An isoleucine on a strand of small ribosomal subunit protein uS10, from the Terrabacteria group, lies in the middle of the site addressed here, with a helix running alongside. This protein is the target, and the binder is a helical minibinder of 75 residues.

Target sequence: MASQVMRITLKAYDHELVDSSAKKIIETVKKNGSQVSGPVPLPTKKEVVTILRATHKYKDSREQFEQRTHKRLIDIINPTQKTTESLSRIEMPAGVYIDIKMKQK

Starting binder sequence: DIAEDNRFNLLFYYALTVVYGVREGGEPVSPEKLRGLIRELREAARRTRVPVLRRKLREGIRMLEELLREVEAAQ

All structures and all shifts in binding described here are computed predictions, and none has been checked by experiment.

That isoleucine is the target's I100. In the starting design, the binder's first helix lays N9, L10 and Y13 against it, while binder N6 hydrogen bonds to the backbone of target V96 and I98. Further along, binder Y14, T17 and V18 meet the target helix bearing Q81, T84 and E85. Each variant is made from, and compared with, the parent sequence, meaning the best design up to that point. Changes are always in the binder.

## Variant 1: A3K and L10T

Together, A3K and L10T are predicted to diminish binding sharply. In the parent sequence, A3 rests against target A94, and L10 sits among target L87, S88 and I100. The variant cannot be placed reliably on the target. A small, polar threonine would plausibly fill that largely hydrophobic spot poorly, but the new lysine may also contribute.

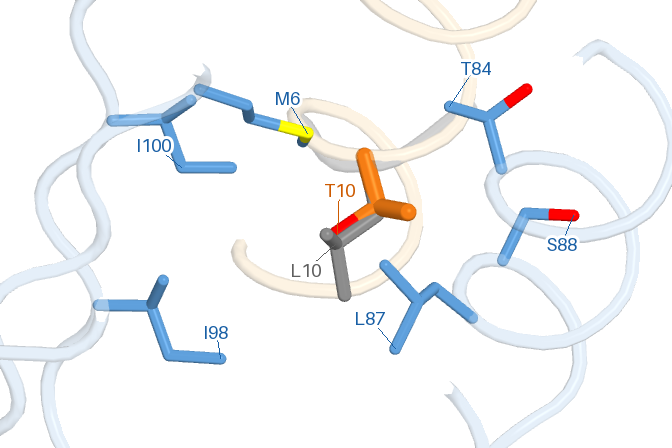
L10T laid onto the earlier design's pose near target L87, S88 and I100, with the old side chain gray, the new one orange and target residues blue. The close-ups each come from a single predicted structure, whose polar contacts are dashed; some don't hold up in repeat predictions, and the text doesn't count them.

## Variant 2: L10Y and T17R

With L10Y and T17R, predicted affinity is far lower, and again no dependable complex emerges. The original T17 touches target Q81 and hydrogen bonds to T84. Arginine may be too long for that space, and tyrosine brings a hydroxyl into the nonpolar surroundings of position 10. This pair cannot show which matters more.

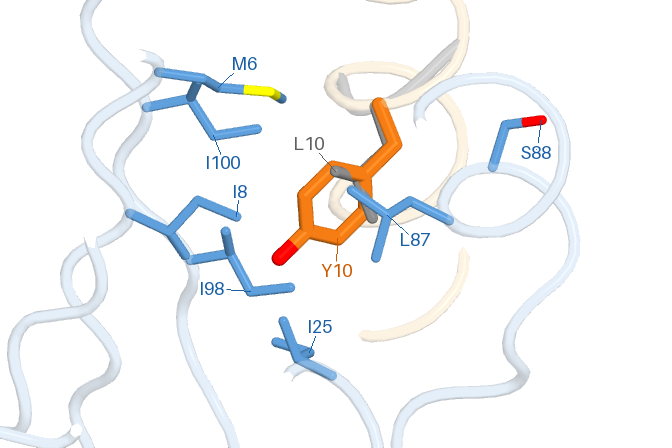
L10Y laid onto the earlier design's pose, with target I8, I25, L87, I98 and I100.

## Variant 3: L10F

The L10F variant is expected to be a stronger binder. Phenylalanine keeps the leucine's contacts with target L87, S88 and I100 and also reaches I8 and I98, which suggests a hydrophobic pocket that leucine only partly fills. Elsewhere, binder R7 settles against target S88, and A3 eases away from A94. L10F enters the parent sequence.

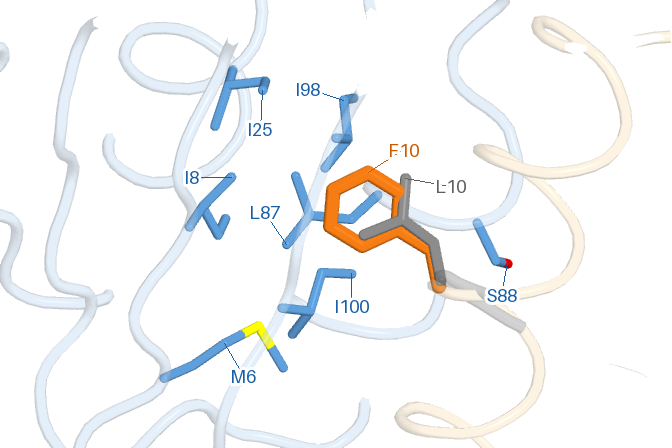
L10F among target I8, L87, S88, I98 and I100.

## Variant 4: R7Q

R7Q is predicted to be neutral. The arginine lies against target S88, whereas glutamine touches I90 and hydrogen bonds to its backbone. One modest interaction seems to replace another, and the parent sequence keeps R7.

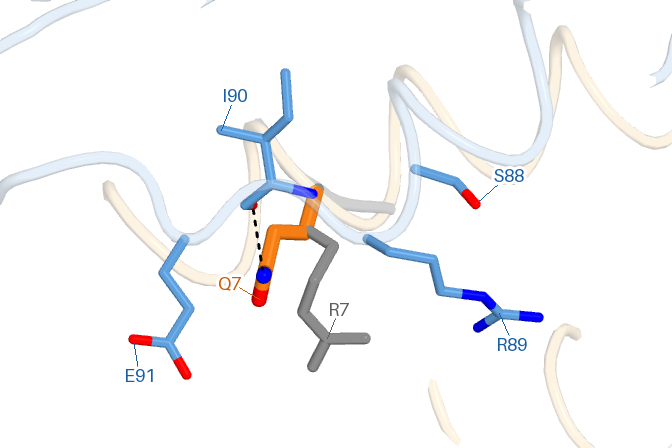
R7Q beside target S88, R89 and I90.

## Variant 5: T17Y

T17Y is predicted to be highly deleterious. Threonine fits against target Q81 and T84 and hydrogen bonds to the latter, while the tyrosine variant has no trustworthy docking position. The likely explanation is that a large ring has no room where the two helices meet, which would also fit the earlier result with arginine.

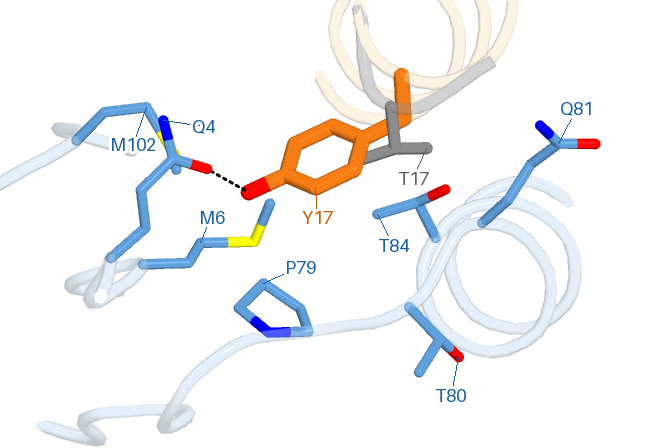
T17Y with target T80, Q81 and T84.

## Variant 6: A3L

Predicted affinity is much lower with A3L. The alanine, near the start of the first helix, only grazes target M92, P93 and A94, and leucine makes fuller contact with P93 and A94. These contacts do not explain the loss, but they show that added contact need not improve a design. A3 stays.

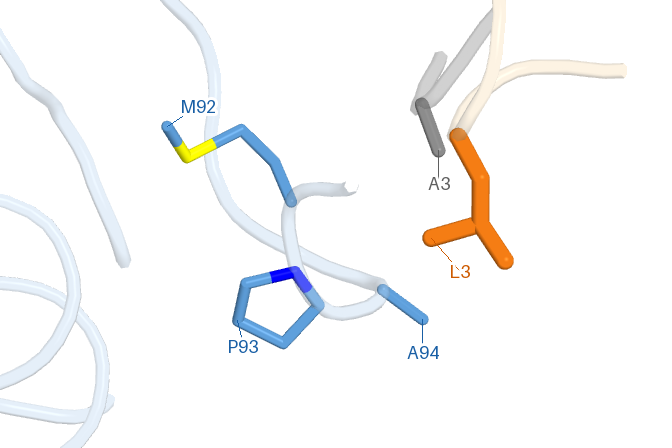
A3L next to target M92, P93 and A94.

## Variant 7: I2S and F10I

The variant carrying I2S and F10I is expected to be a far weaker binder. In the parent sequence, I2 leans on target Y97 and F10 fills the pocket between L87 and the I98 and I100 strand. With both replaced, the binder's placement becomes uncertain. Isoleucine, shorter and branched near the backbone, probably cannot reach as deep as the ring, though the serine's share is unknown.

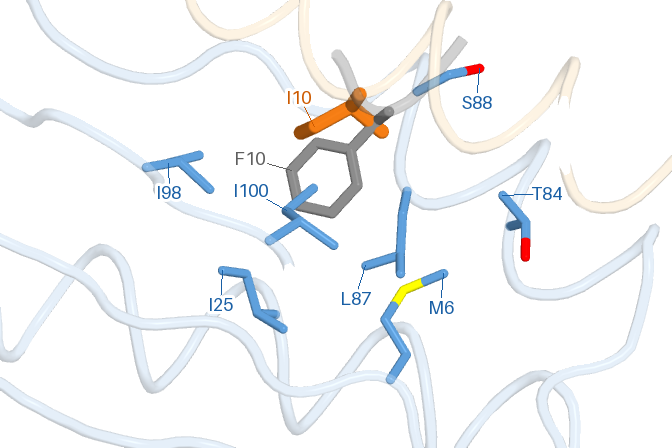
F10I with target L87, S88, I98 and I100.

## Variant 8: F10Y

F10Y on its own is predicted to diminish binding greatly, and it yields no reliable complex. The only addition is a hydroxyl at the tip of a ring otherwise surrounded by target I8, L87, S88, I98 and I100. Presumably that group either crowds the pocket or is buried without a hydrogen bond partner.

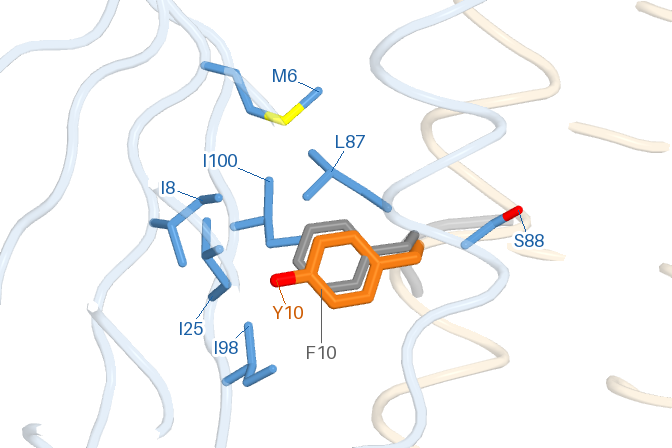
F10Y amid target I8, I25, L87, I98 and I100.

## Variant 9: Y14L

For Y14L, predicted affinity is far lower. The tyrosine spreads across Q81, T84 and E85 on the target helix, and without it no binding arrangement is modelled with confidence. A broad ring with a polar tip seems to suit this polar surface better than leucine does. Y14 is retained.

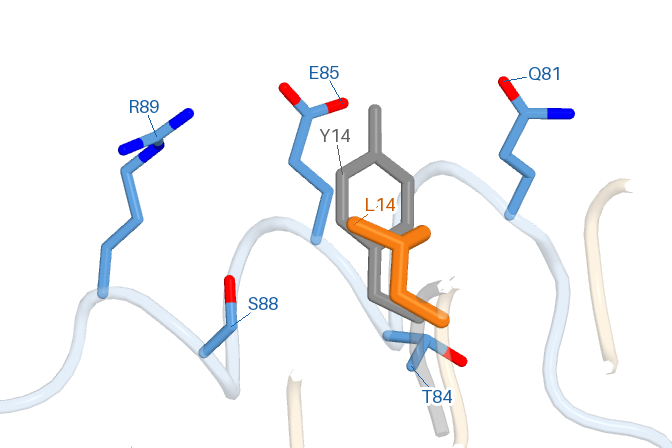
Y14L facing target Q81, T84 and E85.

## Variant 10: N9Q and L16I

N9Q combined with L16I is predicted to boost binding. Asparagine 9 touches target I100, while the longer glutamine hydrogen bonds to the backbone of I98. Neither leucine nor isoleucine at position 16 holds a consistent contact here, and binder R7 leaves target S88. The new hydrogen bond is a plausible source of the gain, but neither change is tested alone. Both join the parent sequence.

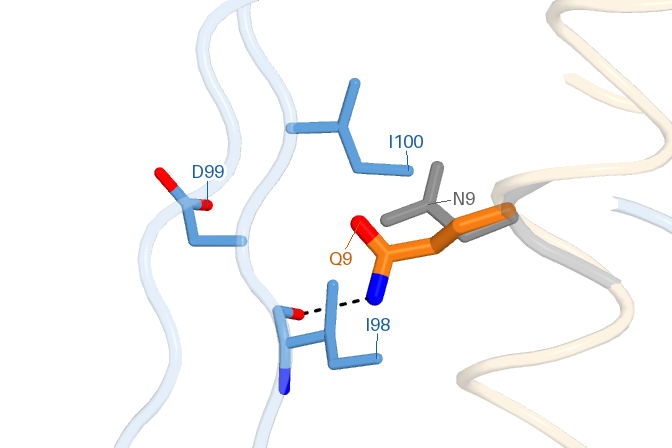
N9Q along target I98, D99 and I100.

## Variant 11: F10A and E40R

The pairing of F10A and E40R is predicted to be strongly deleterious, and the binder no longer has a well-defined place on the target. Alanine would leave the hydrophobic pocket nearly empty. E40, on the binder's second helix, forms a salt bridge with target R89, so arginine there would set like charges side by side. Either could account for the loss.

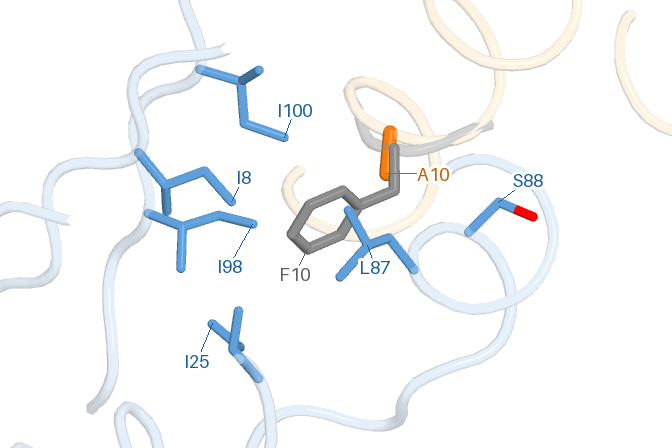
F10A with target I8, L87, I98 and I100.

## Variant 12: G25K

G25K leaves predicted affinity about the same. The position lies in the loop after the binder's first helix, where neither glycine nor lysine engages the target in a lasting way. The change is not kept.

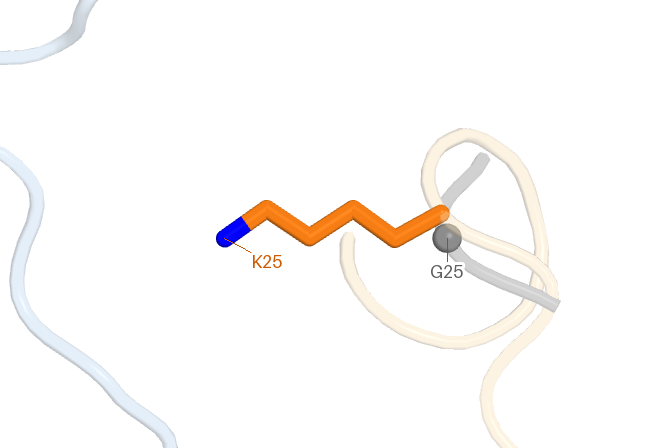
G25K, with no target residue near enough to be drawn.

## Variant 13: V50A

V50A is predicted to be neutral. This binder loop residue is away from the interface with either side chain, so trimming it removes nothing the target touches. The parent sequence keeps valine.

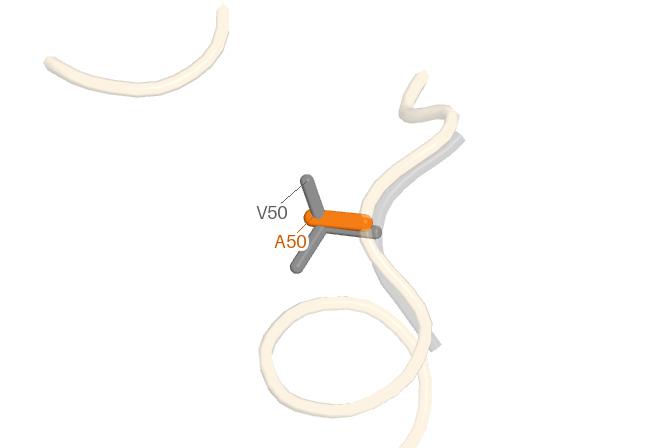
V50A, with no target residue within drawing range.

## Variant 14: E24D

With E24D, no appreciable shift in binding is expected. The change shortens an acidic side chain at the end of the first helix while preserving its charge, and neither form has a persistent target partner. E24 remains.

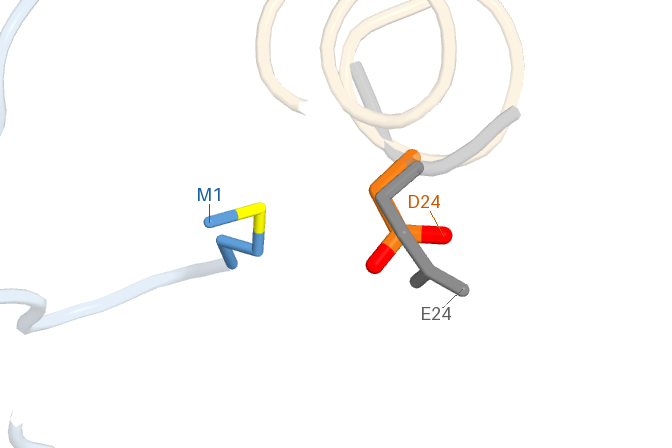
E24D with target M1.

## Variant 15: Y13A

Y13A is predicted to be beneficial. Tyrosine lies against target M6, I100 and M102 and hydrogen bonds to the I100 backbone, whereas alanine keeps only the contacts with M6 and I100. Binder Q9 trades its hydrogen bond to the I98 backbone for one to D99 and rests against both residues. Binder F10 loses touch with target I8, as does L11 with S88.

Removing the bulky ring may let the helix settle more comfortably against the strand, although the contacts alone do not establish this. Y13A is carried forward.

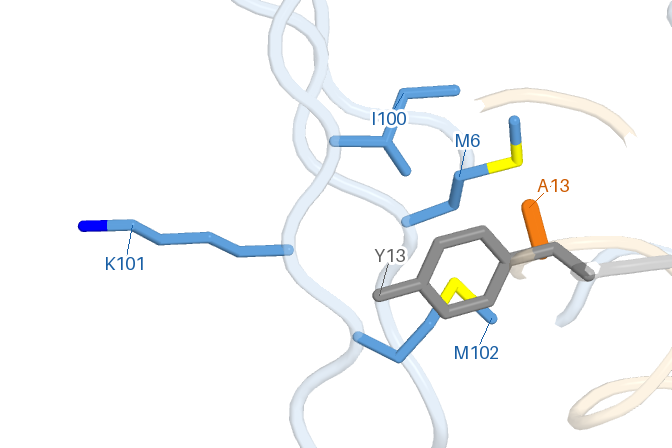
Y13A over target M6, I100 and M102.

## Variant 16: I2N

Predicted affinity is essentially unchanged by I2N. Asparagine still touches target Y97 and adds hydrogen bonds to the backbone of G95 and V96. Binder Y14 gains contact with target Q81, but Q9 loses its hydrogen bond to D99. The gains and losses may cancel, and I2 stays.

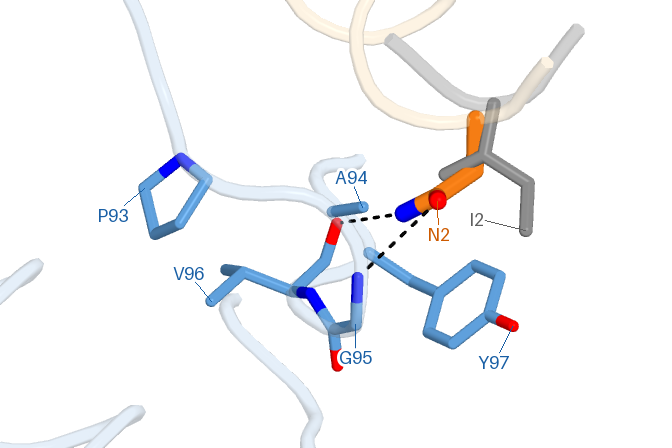
I2N near target G95, V96 and Y97.

## Variant 17: N6Q and Y20A

N6Q with Y20A is expected to give a weaker binder. N6 hydrogen bonds to the backbone of target V96 and I98, while glutamine bonds to P93 and V96 instead and touches M92 as well as I98. Y20 lies against target Q4 and Q104, but alanine only brushes Q4.

Elsewhere, binder Q9 switches its hydrogen bond from target D99 back to the I98 backbone, and at target Q81 binder E27 lets go as Y14 and K33 make contact. The shifted backbone bonds, the missing ring or both could be responsible. Neither change is kept.

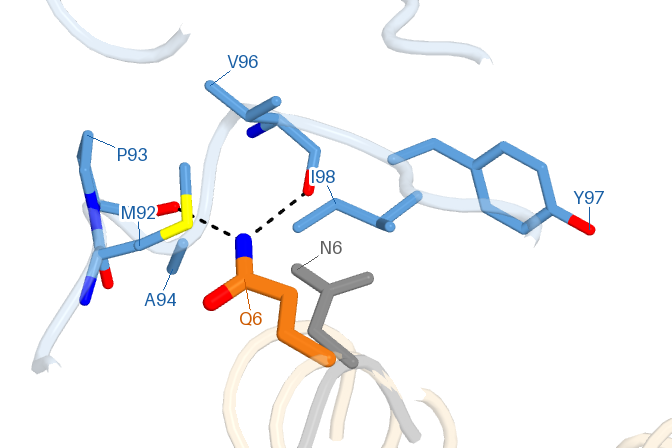
N6Q with target M92, P93, V96 and I98.

## Variant 18: Y20V

Y20V is predicted to be neutral. Valine keeps the contact with target Q4 and gives up Q104, and binder Y14 and K33 again take over from E27 at target Q81. The ring therefore looks dispensable. That hints at N6Q as the trouble in the previous variant, though alanine may simply be too small. The parent sequence keeps Y20.

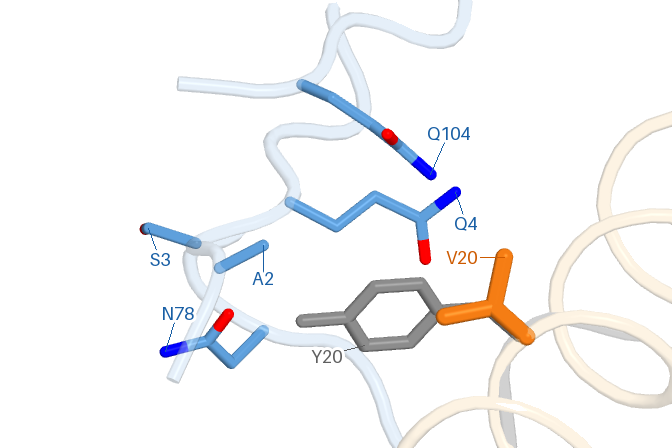
Y20V beside target Q4 and Q104.

## The resulting design

The best design overall carries N9Q, L10F, Y13A and L16I. It is expected to be a much stronger binder than the starting design, and its interface is modelled with confidence.

Final binder sequence: DIAEDNRFQFLFAYAITVVYGVREGGEPVSPEKLRGLIRELREAARRTRVPVLRRKLREGIRMLEELLREVEAAQ

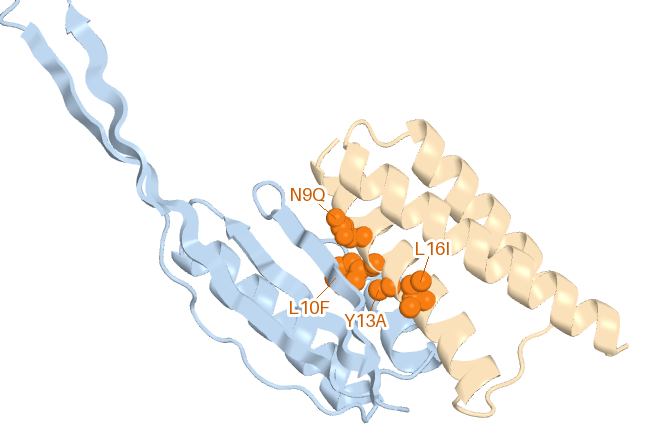
The whole final complex, with the target pale blue, the binder pale orange and the side chains that differ from the start as orange spheres.

## What the target wants from a binder

The predictions favor phenylalanine at binder position 10, in a pocket formed in the final model by target M6, I25, L87, S88, I98 and I100. Leucine does less well and tyrosine far worse. Threonine, isoleucine and alanine appear only alongside other changes, each time with a large predicted loss.

Along the target's strand, the predictions favor short polar side chains that can reach its backbone: N6 at V96 and I98, and Q9, adopted together with I16, at D99 and I100. Alanine is preferred to tyrosine at position 13. In the final model, binder F12 and I16 cover target M102, and K56 forms a salt bridge with D99. Against the target helix, the favored residues are tyrosine at 14, over T84 and E85, and a compact threonine at 17, by Q81 and T84.

The things to avoid, by these predictions, are bulk at positions 3, 13 and 17, a hydroxyl on the ring at 10, and leucine in place of Y14. Positions 2, 7, 20, 24, 25 and 50 each tolerate a single change without predicted gain.